Biochemist: Which surface of the target, an adenine methyltransferase from Acidithiobacillus, does this 63-residue minibinder cover?

Structural biologist: It covers an exposed strand edge and the helices and loops beside it. A binder strand pairs with that edge, while two binder helices lie across the neighboring surface. All the structures and binding effects we discuss are computed, with none measured at the bench.

Biochemist: The target sequence is: MSGIGSMVSVHAPNPQPAQLTDALGGVRAACRASALGFDTVYRLLQGGGTIASYKKLAEAADFRVVITEGKSARWKTLHASKDMTWQTPPEVWQSVLSRLDIQQFDLDPCSPGDDQSSIPCADRYTLADDGLSRSWGDSGAVVWVNPPYGRALSLWIEKIIEETMVGVKVIALVPARTGTHWWHKALAGGGKPEFLRGRLRFVGQDGKIGNAAPFDSALIWWV

The starting binder is: MALKVSPKDAIIPVPKTLKELDKEMEDDKEIFADTGKLRKDIAEDRELYKEILKELKKRKKKR

Each round compares a binder substitution with the working design, the best so far. What is the expected effect of Ile42→Glu?

Structural biologist: It is expected to diminish binding. Ile42, in the binder's second helix, only grazes target Thr50, and the glutamate variant has no reliable bound structure. A charge may be poorly tolerated there, but so light a contact doesn't explain the loss. Ile42 stays.

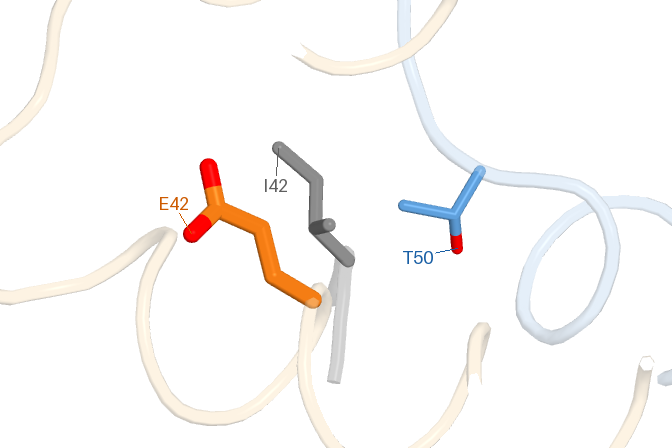
Ile42→Glu beside target Thr50, with the old side chain gray, the new one orange and the target blue. These views use one predicted model apiece and draw its polar contacts as dashes; only those that persist from model to model count as bonds in the text.

Biochemist: Does Pro15→Ile lose or gain affinity?

Structural biologist: It loses predicted affinity, so proline stays. Pro15 sits in the loop after the binder's strand, brushing target Gly70 and Ser72. The variant can't be placed with confidence. Proline restricts the backbone, so it may help set the chain's path out of the strand.

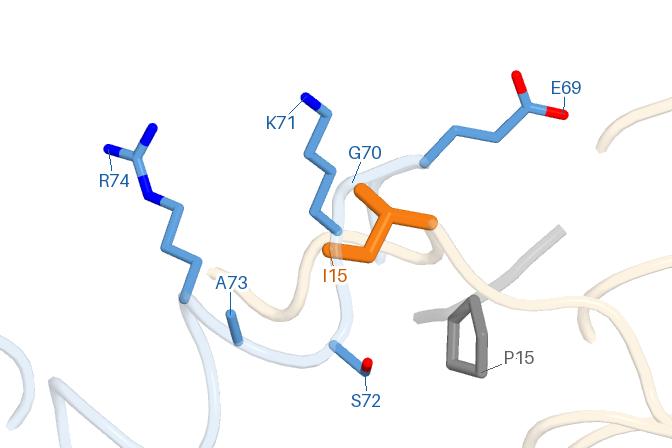
Pro15→Ile laid onto the earlier pose, near target residues Glu69 through Arg74.

Biochemist: Should I worry about Leu48→Tyr?

Structural biologist: No, it is predicted to leave binding about the same. Either side chain rests against target Ile51 and Ala52 from the second helix, suggesting room for a ring. Elsewhere, binder Asp41 gains a hydrogen bond to the backbone of target Gly49 as binder Asp28 loses one. With no clear benefit, the working design keeps leucine.

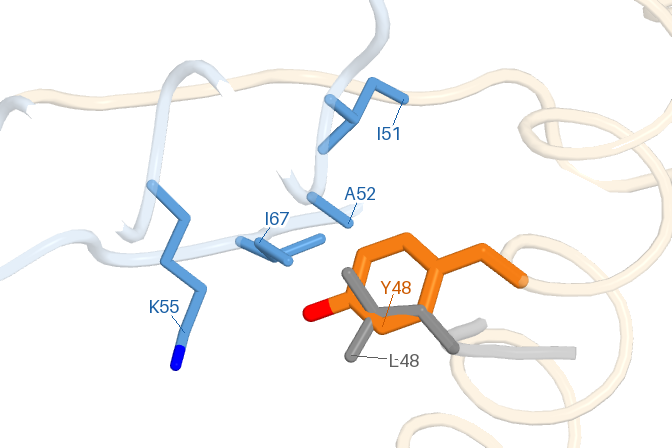
Leu48→Tyr with target Ile51, Ala52, Lys55 and Ile67.

Biochemist: Would Asp41→Pro hurt how the binder sticks?

Structural biologist: Yes, it's predicted to hurt. Binder Asp41 hydrogen-bonds to target Thr40 and forms a salt bridge with target Arg43. The variant's placement is uncertain, but proline's side chain can make neither bond and may also distort the second helix. Aspartate is retained.

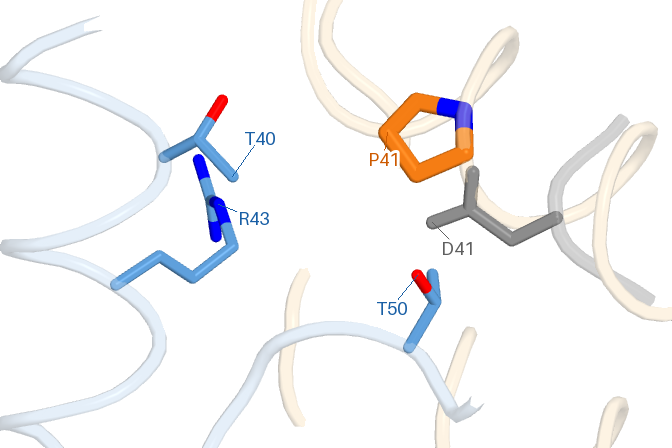
Asp41→Pro with target Thr40, Arg43 and Thr50.

Biochemist: What should we expect from Phe32→Gln?

Structural biologist: Weaker predicted binding, so it is set aside. Phe32, in the binder's first helix, nestles against target Arg43, Gln46 and Gly48. No dependable pose emerges with glutamine. Even polar residues offer carbon surfaces, and a flat ring probably covers these better than a flexible amide does.

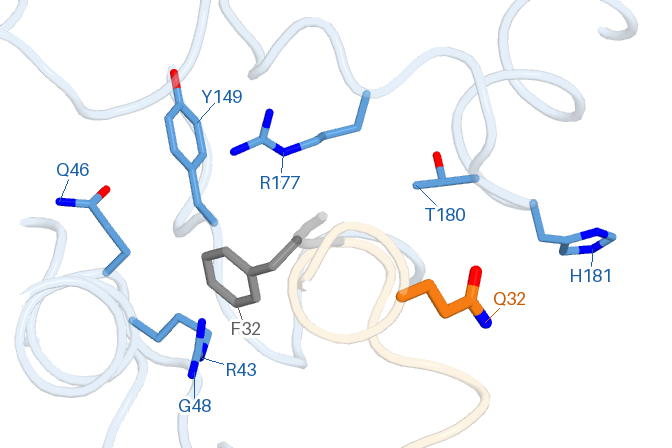
Phe32→Gln laid onto the earlier pose, with target residues including Arg43, Gln46 and Gly48.

Biochemist: Does affinity rise or fall with Ala10→Thr?

Structural biologist: Neither, by prediction. This binder strand position keeps its backbone hydrogen bonds to target Arg64 and Val66. Threonine adds a hydrogen bond to target Asn14 and packing against target Pro15, Phe63 and Val65. Losses elsewhere may offset that, including the contact between binder Ile12 and target Ile51. Alanine stays.

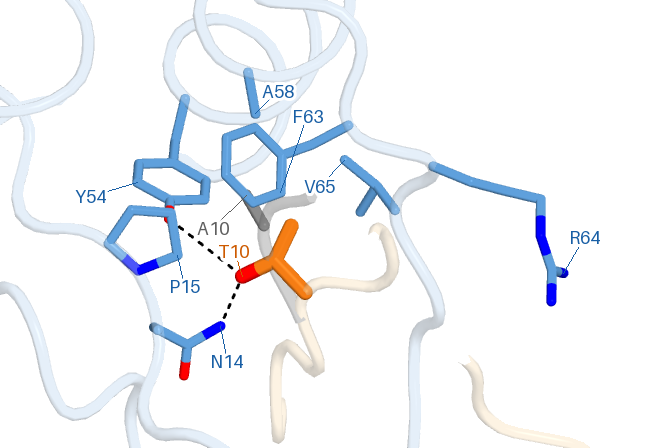
Ala10→Thr with target residues including Asn14, Pro15, Phe63 and Val65.

Biochemist: Is Asp28→His any cause for concern?

Structural biologist: Yes, binding is predicted to worsen. From the first helix, binder Asp28 hydrogen-bonds to the backbone of target Gly49 and pairs with target Arg151. The histidine variant has no trustworthy pose. A bulkier, mostly neutral ring is probably a poor replacement for that carboxylate, so aspartate remains.

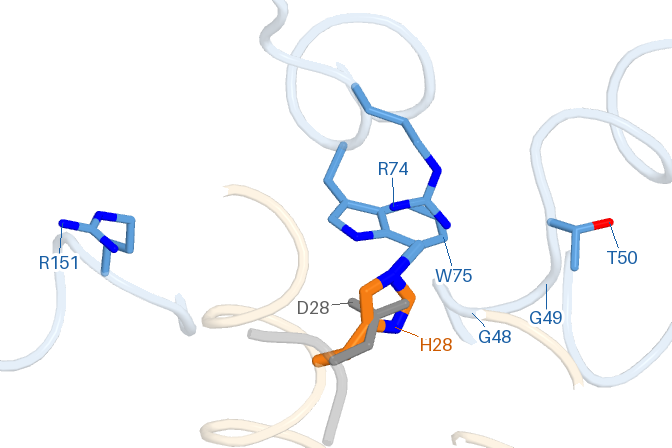
Asp28→His with target residues including Gly49, Thr50 and Arg151.

Biochemist: Would Ala33→Gly hurt binding?

Structural biologist: No, it is predicted to help greatly, and it joins the working design. Neither residue makes a lasting target contact from this loop between the binder's helices. Elsewhere, binder Ala10 gains packing against target Phe63, and binder Asp27 loses its salt bridge to target Lys76. Those shifts hardly explain so large a gain. Glycine allows backbone angles that alanine disfavors, so it may ease the turn next to binder Phe32.

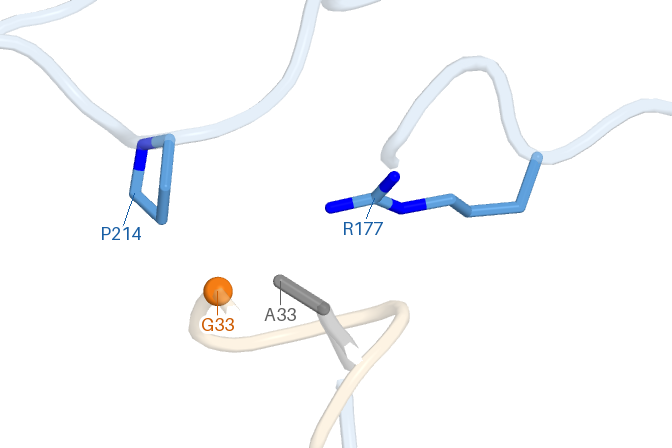
Ala33→Gly with target Arg177 and Pro214.

Biochemist: With Gly33 in the binder, what is the expected effect of Ile12→Phe?

Structural biologist: It is expected to weaken binding. From the binder's strand, Ile12 contacts target Tyr54, Lys55, Val65, Ile67 and Trp75. Phenylalanine keeps the backbone pairing with target Val66 and Thr68, but trades target Lys55 and Val65 for Ile51 and Arg74. The branched side chain seems to fit this largely hydrophobic patch better than the ring, and it is kept.

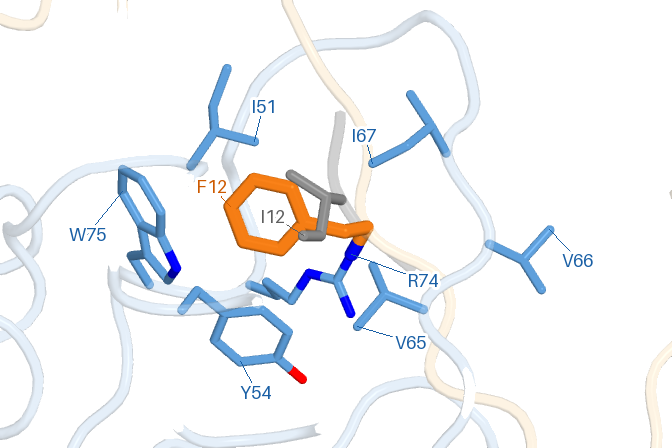
Ile12→Phe with target residues including Ile51, Tyr54, Val65, Ile67 and Trp75.

Biochemist: Does Phe32→Ala gain or lose affinity?

Structural biologist: It loses a great deal of predicted affinity, and no convincing complex emerges. A methyl group presumably can't span target Arg43, Gln46 and Gly48 as the ring does. Together with the glutamine round, this suggests that both size and a nonpolar face matter. Phenylalanine stays.

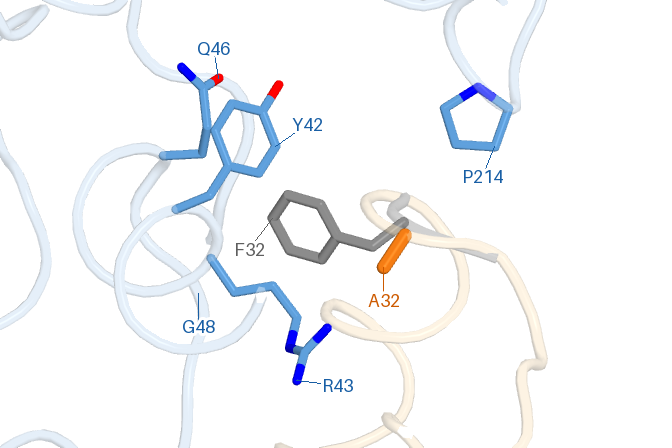
Phe32→Ala laid onto the earlier pose, with target Tyr42, Arg43, Gln46, Gly48 and Pro214.

Biochemist: Should I worry about Val14→Asp?

Structural biologist: Yes, binding is predicted to worsen sharply, so valine remains. Val14, in the binder's strand, lies against target Ile51 and Ile67 while its backbone bonds to target Thr68 and Gly70. The variant can't be positioned reliably. Burying a charge against those isoleucines is probably costly, and aspartate also tends to suit strands poorly.

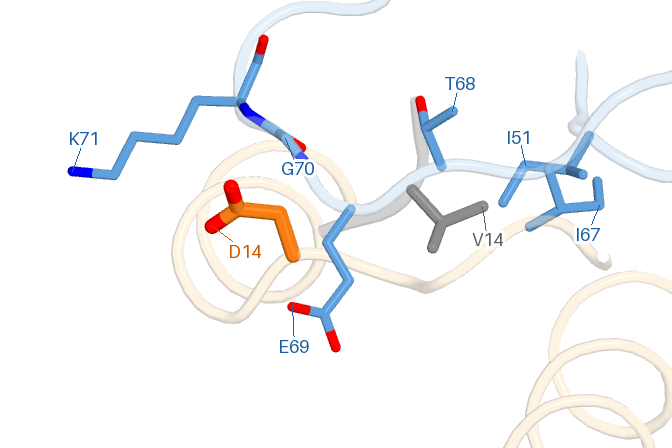
Val14→Asp laid onto the earlier pose, with target residues including Ile51, Ile67, Thr68 and Gly70.

Biochemist: Would Ile11→Gln loosen the binder's hold?

Structural biologist: No real effect is predicted. Ile11, also in the binder's strand, touches target Thr68 and hydrogen-bonds through its backbone to target Asn14. Glutamine only skims these and target Ala12 and Val66. Side chains alternate sides along a strand, so this one likely points away from the patch that binder Ile12 and Val14 fill. Isoleucine is retained.

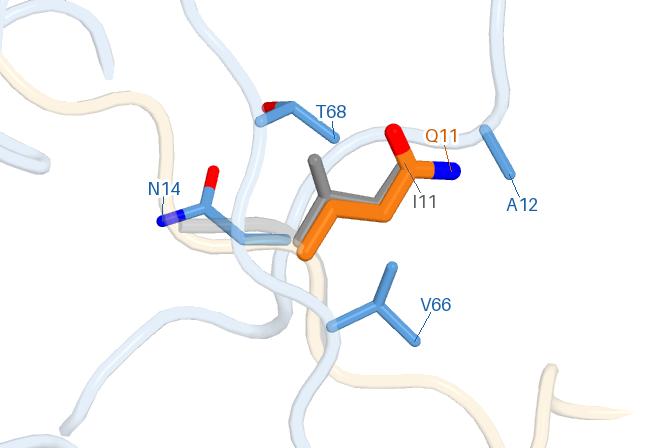
Ile11→Gln with target Ala12, Asn14, Val66 and Thr68.

Biochemist: What is Met25→Gln expected to do?

Structural biologist: It is expected to have little effect on binding. Met25, in the binder's first helix, leans on target Thr50, whereas glutamine makes no persistent target contact. That packing seems dispensable, and the working design is unchanged.

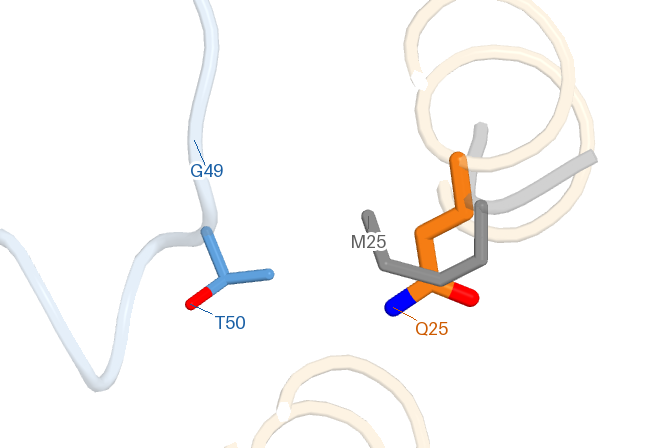
Met25→Gln with target Gly49 and Thr50.

Biochemist: Does Met25→His lose or gain affinity?

Structural biologist: It gains predicted affinity and is carried forward. Histidine only brushes target Thr50, where methionine packs against it, so the contacts don't explain the gain. Simply removing methionine is unlikely to be the reason, since glutamine does that without benefit.

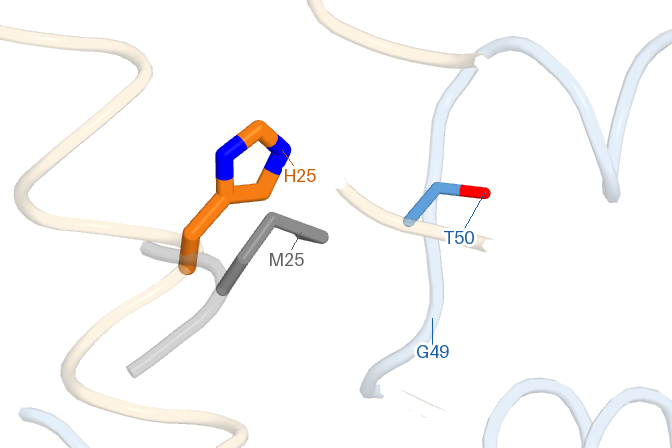
Met25→His with target Gly49 and Thr50.

Biochemist: With His25 and Gly33 in the working design, should Glu30→Tyr concern me?

Structural biologist: No, modelled binding stays about level. Glu30, in the binder's first helix, touches target Thr180, while tyrosine finds no steady partner. Binder Ile12 also loses contact with target Ile51. Position 30 appears to contribute little, and glutamate stays.

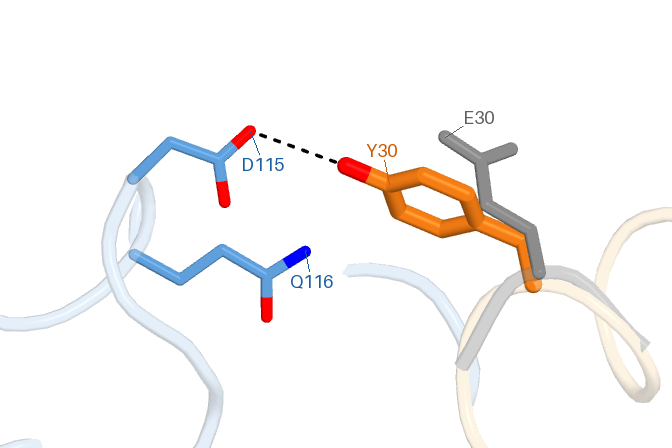
Glu30→Tyr with the old binder laid onto the new pose, showing target Asp115 and Gln116.

Biochemist: Would Asp45→Leu hurt binding?

Structural biologist: Yes, it's predicted to hurt badly, and it is dropped. From the second helix, binder Asp45 sits against target Thr50, Ile51 and Ala52, hydrogen-bonding to the backbone of the latter two. It probably caps the start of that target helix, where exposed amide groups welcome a carboxylate. Leucine's side chain cannot accept those bonds, and the variant yields no credible pose.

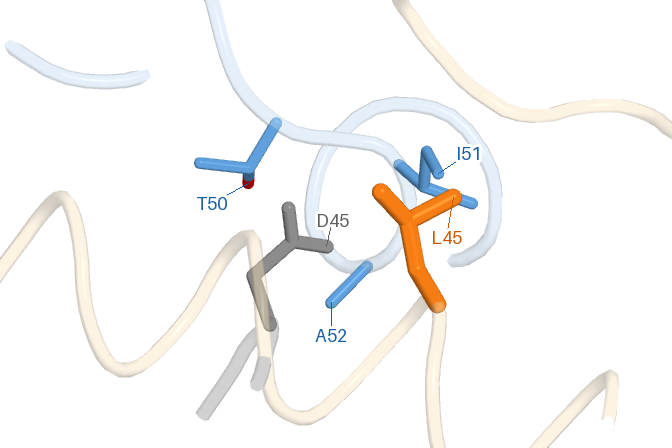
Asp45→Leu laid onto the earlier pose, with target Thr50, Ile51 and Ala52.

Biochemist: Which design comes out best overall?

Structural biologist: The one carrying Met25→His + Ala33→Gly. It is predicted to bind far better than the start, with a confidently modelled interface. Its sequence is: MALKVSPKDAIIPVPKTLKELDKEHEDDKEIFGDTGKLRKDIAEDRELYKEILKELKKRKKKR

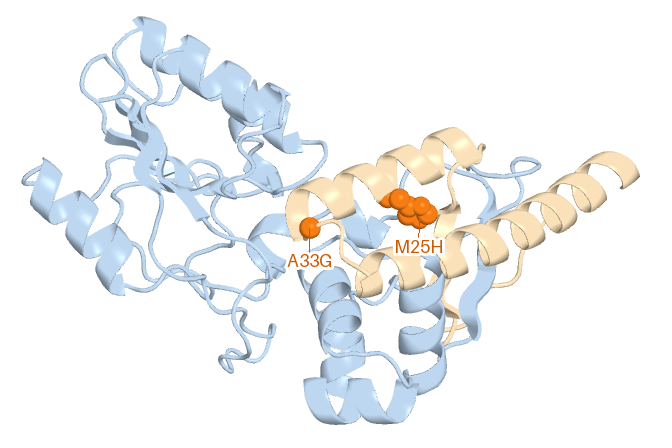
The whole final complex, with the target pale blue, the binder pale orange and Met25→His + Ala33→Gly as orange spheres.

Biochemist: So what does this target want from a binder?

Structural biologist: The predictions favor a strand paired with the target's edge from Arg64 to Gly70, carrying branched hydrophobic side chains at binder positions 12 and 14. They favor phenylalanine at binder position 32, against target Arg43, Gln46 and Gly48. They also favor aspartates at binder positions 28, 41 and 45, where a carboxylate can meet target backbone or arginine. Away from the close contacts, they prefer binder Gly33 and His25, along with the existing Pro15 and Ile42.

Binder positions 10, 11, 30 and 48 tolerate the substitutions tried, without clear gain. The predictions argue against an aromatic ring at binder position 12 or proline at 41, and most strongly against putting aspartate at 14, cutting the ring at 32 down to a methyl group, or replacing the carboxylate at 45 with a hydrophobic side chain.